# Exploring a minibinder interface, edit by edit

The target is an Immunity protein 30 domain-containing protein.

Target sequence: MFTDTLSSFLEKLASEEDLDEWYLSTFIDENIYSLSPTEAFEFSSHVIKLIKEKAPPDYTYELLSILLALQRQSNTTQIPETLKNSLNLFDDLIKKNPEKYVLNLAHELAQNYRIKL

Starting binder: MNLLFGGNPRSQLETAQKILENAPPDELDDIAEEIFEVLLERAKEGGPSAKELYASIKEDLQEVVEERKQ

The two are predicted to dock like this:
Amino acid sequence: MFTDTLSSFLEKLASEEDLDEWYLSTFIDENIYSLSPTEAFEFSSHVIKLIKEKAPPDYTYELLSILLALQRQSNTTQIPETLKNSLNLFDDLIKKNPEKYVLNLAHELAQNYRIKL
Amino acid sequence: MNLLFGGNPRSQLETAQKILENAPPDELDDIAEEIFEVLLERAKEGGPSAKELYASIKEDLQEVVEERKQ
């Protein structure tokens, strides 16, 4: 199940093991591109919840990349319920960690969801 | 550029960004071109999402280069 697979992926990120160069792209290729649009939309809600609850120091790149892949796979600009309750999420992520990748991933996600930053 | 290419895409982006932010102005374009060539070669070895991730990394780094020139 996607949520169990994502949890296992995040546990691997938290370990001290060296990450394979293709760790993130392999996860996306194997677990997201096979989803139906409906499944991808539902799992987007779960990933948004994780971003909100885990207060990410180390996984922001991975979670935003996964969310973007899910949003694209869902083939919709509809805003998931967990994001409707936190429309300032992307602004807050940028404020806490203004790295280039956070800025660009958050802006692209906001643009795709039609959320003005 | 061997410092850039041990590790994963997030590490590669962070390393490349620091290299470009600290590059001497008269070397910036040459260094950026070398980085972009390596990213292109790495992307050929990955699957579909790897190509998209490396394209996103290149776009981010191009913004760093343009910001240095302003």

Every structure and outcome here is a computed prediction, not an experimental measurement.

## 1. Ala50Val

What happens when Ala50Val enlarges a side chain in the binder's third helix?

Prediction: The variant is predicted to bind worse and is dropped. Ala50 rests against the target's Trp22, but with valine the binder has no reliable placement. The branched side chain may crowd the ring.

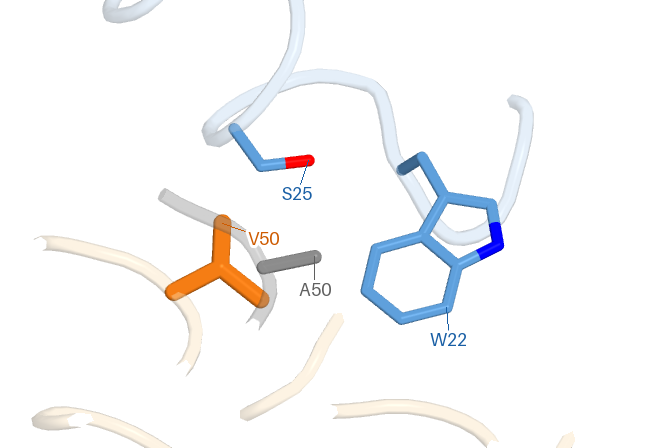
Ala50Val beside Trp22 and Ser25, with the old side chain gray, the new one orange and target residues blue. Here and below, any dashes link polar atoms that lie close in one sampled model; the description keeps to bonds found in a majority of the models.

## 2. Leu13Lys + Glu45Met

How does Leu13Lys + Glu45Met fare, in the first and second helices?

Prediction: It is inferior by the score. Leu13 lay against the target's Tyr101 and Glu45 against its Trp22. The new pose is uncertain, so contacts cannot show which edit is responsible.

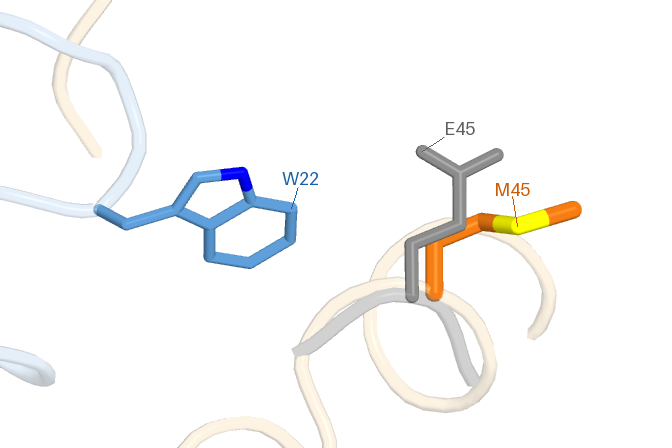
Glu45Met near target Trp22, overlaid on the earlier pose.

## 3. Ser49Ala

What does Ser49Ala do by removing a hydroxyl from the third helix?

Prediction: It is predicted to bind far better and becomes the working design. Serine's side-chain hydrogen bonds to the target's Ser25 backbone and Asp29 disappear. Alanine still nestles against Ser25, Ile28 and Tyr33 and keeps the backbone bond to Asp29, while the binder's Pro48 now meets Tyr33. Snug nonpolar packing seems more valuable here than the hydroxyl's bonds.

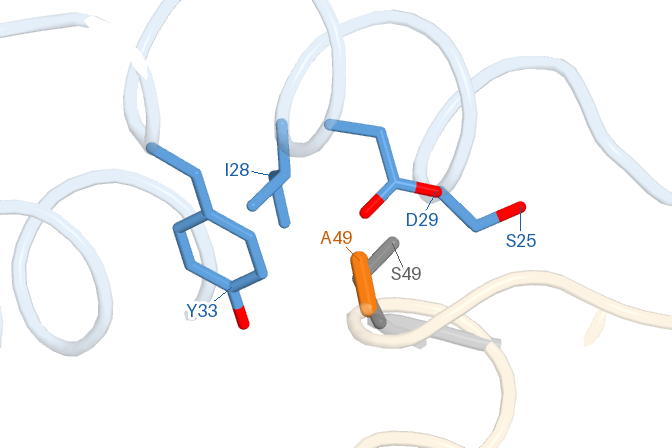
Ser49Ala among target Ser25, Ile28, Asp29 and Tyr33.

## 4. Leu13Met + Glu63Ser

What follows from Leu13Met + Glu63Ser, in the first and third helices?

Prediction: The score is about level, and the working design stays. Methionine keeps leucine's contact with the target's Tyr101 and adds Tyr61. The short serine loses glutamate's salt bridge to Lys100 and hydrogen bond to Asn104. Gain and loss may cancel.

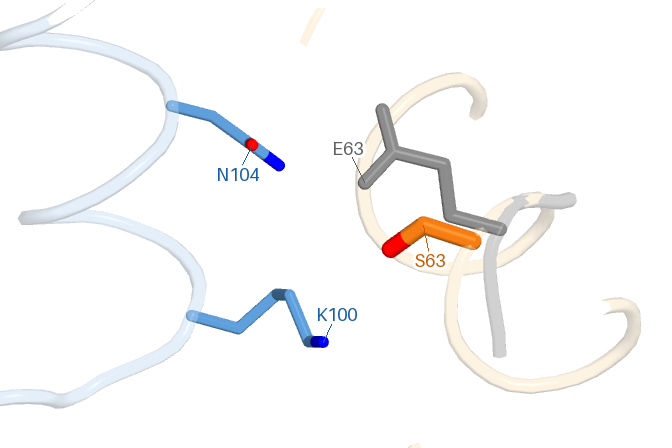
Glu63Ser near target Lys100 and Asn104.

## 5. Gln17Phe + Arg42Gly

How do the first two helices take Gln17Phe + Arg42Gly?

Prediction: Modelled binding is far worse, with no dependable pose. Gln17 only grazed the target's Lys100, whereas Arg42 formed a salt bridge with its Glu21. Glycine cannot make that bridge and may loosen the helix, though phenylalanine could also be responsible.

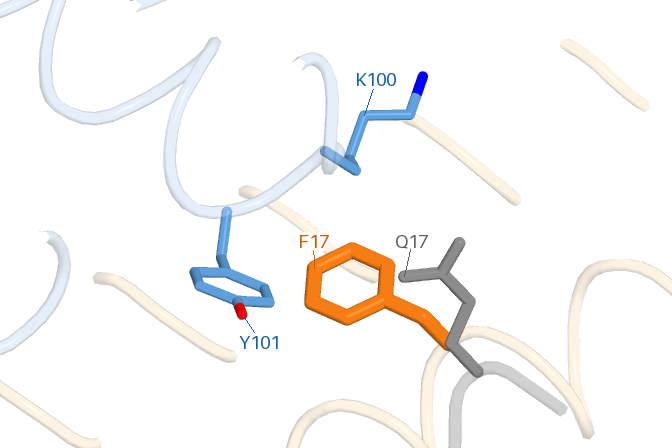
Gln17Phe near target Lys100 and Tyr101.

## 6. Phe5Tyr + Ala49Asp

What comes of Phe5Tyr + Ala49Asp, in the opening loop and third helix?

Prediction: The pair is far inferior by the score, and its placement is uncertain. Phe5 had no consistent target contact. Aspartate at 49 is the likelier cause, since it would put a negative charge beside the target's Asp29 and nonpolar Ile28.

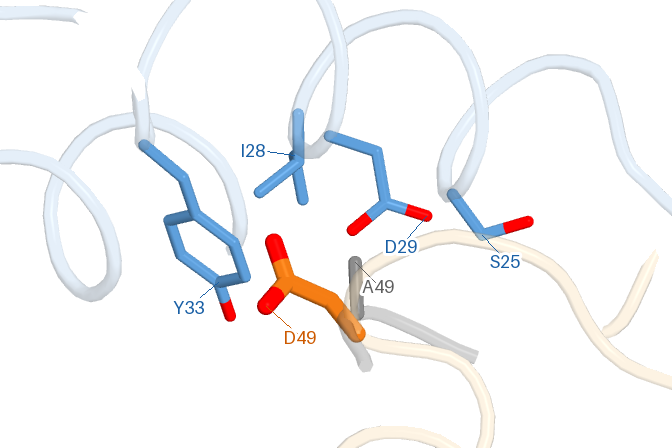
Ala49Asp overlaid on the earlier pose, with target Ser25, Ile28, Asp29 and Tyr33.

## 7. Arg42Pro + Ala50Gly

What does Arg42Pro + Ala50Gly do in the second and third helices?

Prediction: This design is predicted to bind far worse. Proline touches the target's Trp22 but gives up the Glu21 salt bridge, and glycine loses alanine's Trp22 contact. The binder's Tyr54 also lets go of both residues. Proline and glycine both tend to destabilize helices, which may contribute.

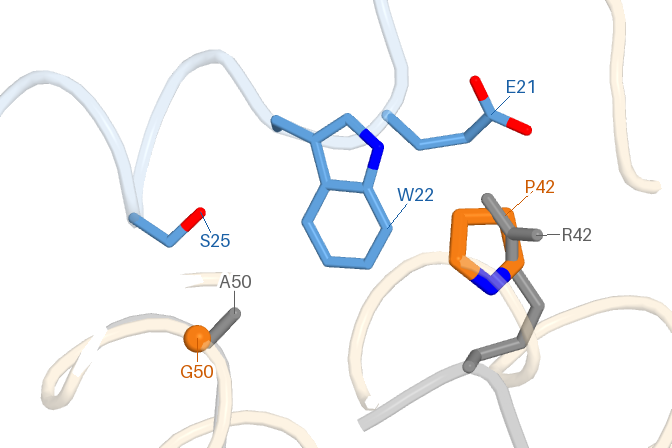
Arg42Pro + Ala50Gly near target Glu21, Trp22 and Ser25.

## 8. Ser56Gln

Does lengthening a third-helix side chain with Ser56Gln matter?

Prediction: Expected binding is essentially unchanged, and the edit is not kept. Serine had no lasting target contact, and glutamine merely brushes the target's Asn104 and Glu108, suggesting a peripheral position.

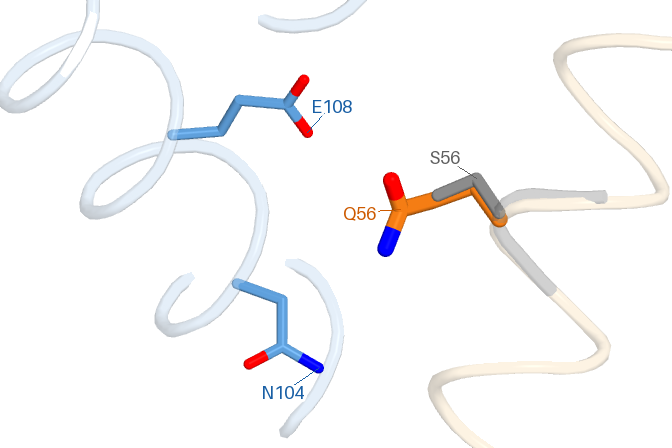
Ser56Gln near target Asn104 and Glu108.

## 9. Gly46Gln

What happens when Gly46Gln adds a side chain between the second and third helices?

Prediction: The result is far inferior by the score, without a trustworthy pose. Gly46 hardly touched the target's Trp22, so its value may lie in allowing a turn that other residues find awkward.

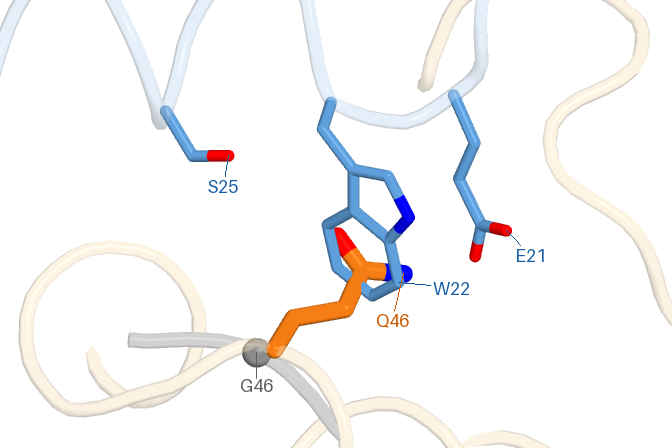
Gly46Gln overlaid on the earlier pose, with target Glu21, Trp22 and Ser25.

## 10. Gln17Phe + Ala49Asp

How does Gln17Phe + Ala49Asp behave, in the first and third helices?

Prediction: It is predicted to bind far worse, again with uncertain placement. Aspartate may disrupt alanine's fit beside the target's Asp29, and phenylalanine may sit poorly by its Lys100. Both edits have now appeared in two losing pairs, but neither alone.

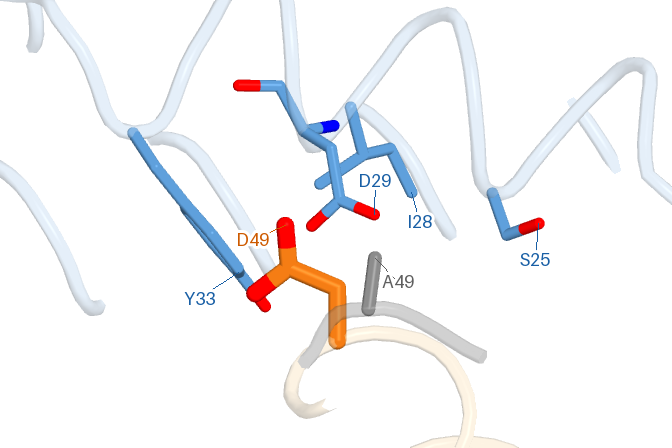
Ala49Asp on the earlier pose, beside target Ser25, Ile28, Asp29 and Tyr33.

## 11. Arg10Lys + Ala50Ser

What is the effect of Arg10Lys + Ala50Ser, in the first and third helices?

Prediction: Computed binding is far worse. Lysine lies against the target's Tyr61 and Tyr101 but loses arginine's hydrogen bond to the Asp58 backbone and salt bridge to Glu62. Arginine's branched tip may be needed to reach both. Serine still touches Trp22, though its added polarity could also count.

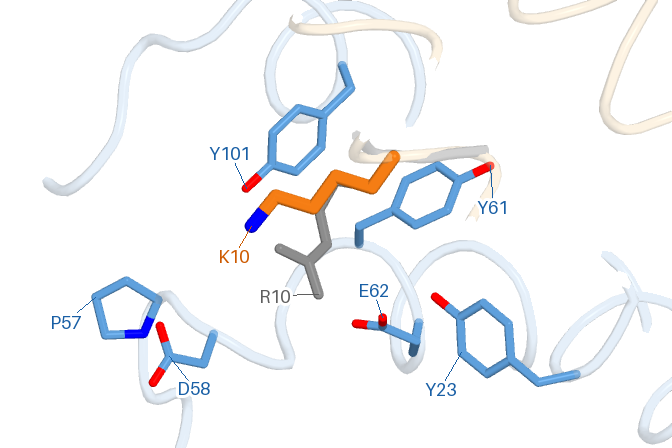
Arg10Lys with target Tyr23, Pro57, Asp58, Tyr61, Glu62 and Tyr101.

## 12. Val64Tyr

What does an aromatic ring do late in the third helix, with Val64Tyr?

Prediction: The variant is inferior by the score. Valine lightly touched the target's Lys100, and tyrosine finds no steady partner. So small a contact change does not explain the decline.

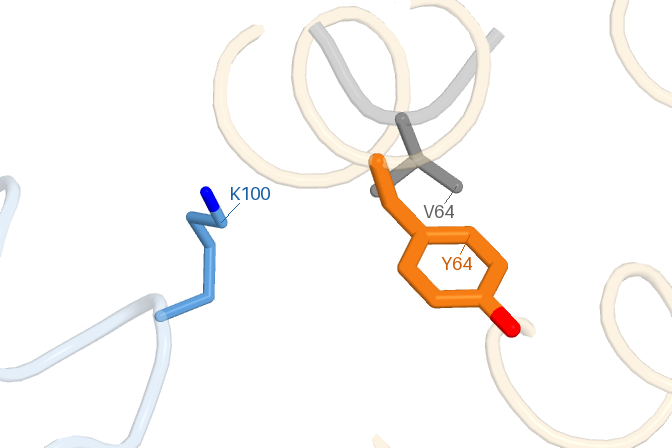
Val64Tyr near target Lys100.

## 13. Ala50Glu + Asp60Phe

How does the third helix respond to Ala50Glu + Asp60Phe?

Prediction: The pair is predicted to bind far worse and lacks a reliable pose. Glutamate brings bulk and charge beside the target's Trp22, while phenylalanine cannot reproduce Asp60's hydrogen bond to its Asn104. Either could be costly.

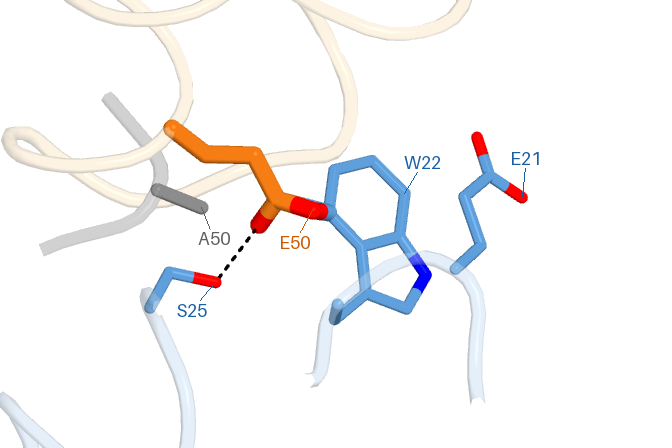
Ala50Glu near target Glu21, Trp22 and Ser25.

## 14. Arg42Tyr + Glu63Gln

What results from neutralizing charges in the second and third helices with Arg42Tyr + Glu63Gln?

Prediction: Modelled binding is worse. Tyrosine touches the target's Glu21 and glutamine its Lys100, but both salt bridges are gone; the Asn104 hydrogen bond survives. The binder's Ala50 and Tyr54 also leave Trp22. Since step 4 tolerated losing the bridge from position 63, position 42 is the stronger suspect.

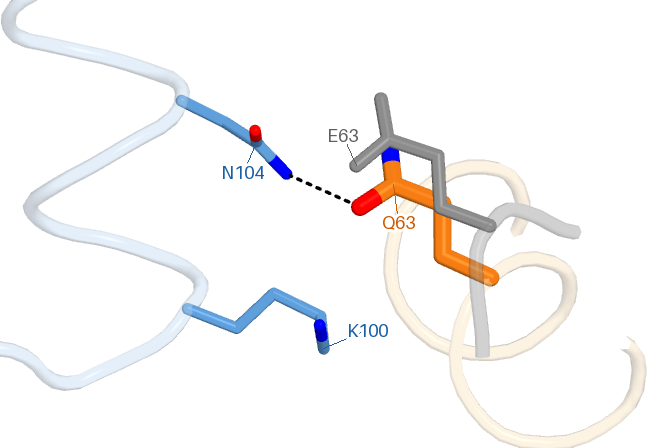
Glu63Gln near target Lys100 and Asn104.

## 15. Asn8Pro + Pro9Ser

What happens when Asn8Pro + Pro9Ser shifts the opening loop's proline?

Prediction: The pair is superior by the score and becomes the working design. Position 8 moves from the target's Tyr23 to Trp22, while position 9 keeps Tyr23 and leaves Glu21. The binder's Glu14 gains Tyr101, although Arg10 loses its Glu62 bridge and Tyr54 its Glu21 hydrogen bond. Proline often sits well on aromatic rings, which may help, but the edits are not separated.

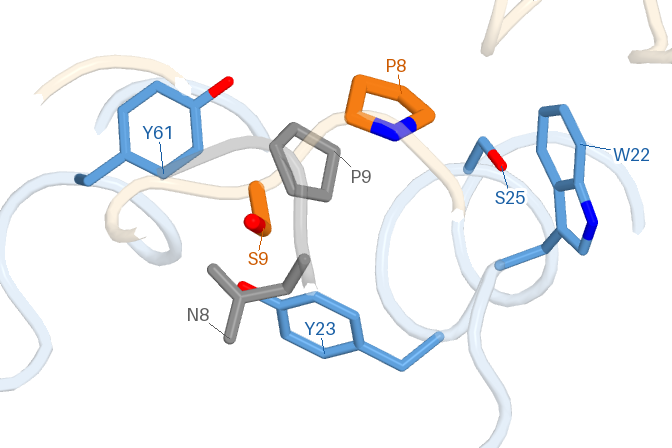
Asn8Pro + Pro9Ser with target Trp22, Tyr23, Ser25 and Tyr61, the old binder overlaid on the new pose.

## 16. Gly7Ile + Glu63Asp

How does Gly7Ile + Glu63Asp fare, in the opening loop and third helix?

Prediction: It is predicted to bind far worse. Isoleucine loses glycine's backbone-to-backbone hydrogen bond with the target's Glu21. The shorter aspartate keeps Asn104 but misses Lys100, and the binder's Glu14 leaves Tyr101. Given step 4, a distorted loop seems the likelier cause.

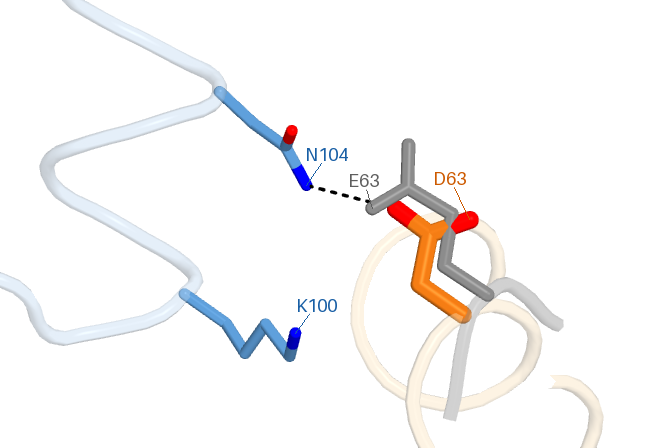
Glu63Asp near target Lys100 and Asn104.

## 17. Gly46Gln

What does Gly46Gln do between the second and third helices of the current working design?

Prediction: Once more it is far inferior by the score. Glutamine now lies against the target's Trp22, but the binder's Glu45 loses that ring and Glu14 loses Tyr101. The new contact apparently cannot compensate for disturbing the turn.

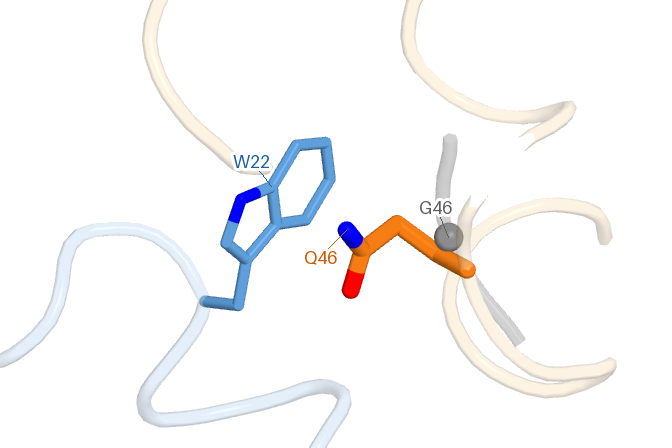
Gly46Gln beside target Trp22.

## 18. Leu13Tyr + Gly47Asn

What comes of Leu13Tyr + Gly47Asn, in the first helix and the loop before the third?

Prediction: The pair is predicted to bind better and is kept. Tyrosine extends leucine's contact with the target's Tyr101 to Lys100. Where glycine only skimmed Asp29, asparagine rests against Asp29 and Ser25 and hydrogen-bonds to the Ser25 backbone. The binder's Leu53 gains Ile28, and Ala49 trades its Asp29 backbone bond for packing. Both edits plausibly contribute.

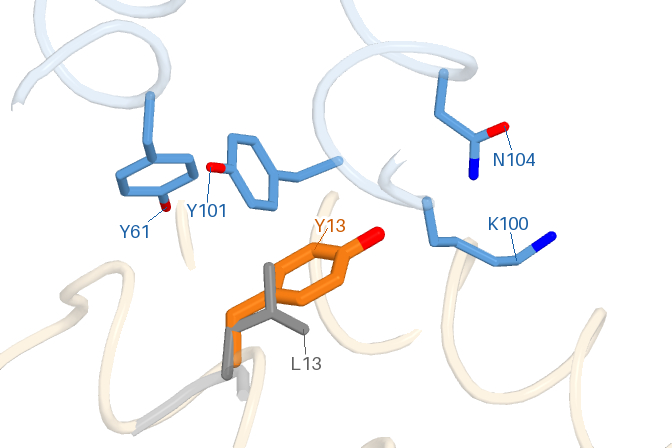
Leu13Tyr with target Tyr61, Lys100, Tyr101 and Asn104.

## What this target wants

The best design carries Asn8Pro + Pro9Ser + Leu13Tyr + Gly47Asn + Ser49Ala. It is predicted to bind far better than the start, with a confidently modelled interface.

Final binder: MNLLFGGPSRSQYETAQKILENAPPDELDDIAEEIFEVLLERAKEGNPAAKELYASIKEDLQEVVEERKQ

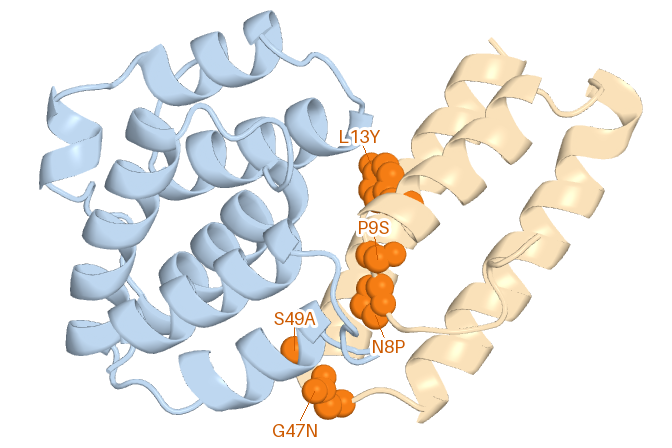
The final complex, with the target pale blue, the binder pale orange and side chains changed from the start as orange spheres.

The predictions favor small nonpolar side chains at binder positions 49 and 50: one alanine against the target's Ser25, Ile28, Asp29 and Tyr33, and another against Trp22. Asn47, Pro48 and Leu53 extend that patch, while Pro8, Arg42 and Glu45 also surround Trp22.

Along the first helix, they favor Arg10 reaching the target's Asp58 backbone and a large uncharged residue at 13, with tyrosine spanning Lys100 and Tyr101. The binder's Asp60, Glu63 and Glu67 supply polar partners for the target's Asn104 and Lys100, although Glu63 appears negotiable.

Single edits argue against replacing Gly46 with glutamine, Ala50 with valine or Val64 with tyrosine. Paired edits suggest, less firmly, keeping Gly7 and Arg42 and avoiding negative charge at 49 and 50.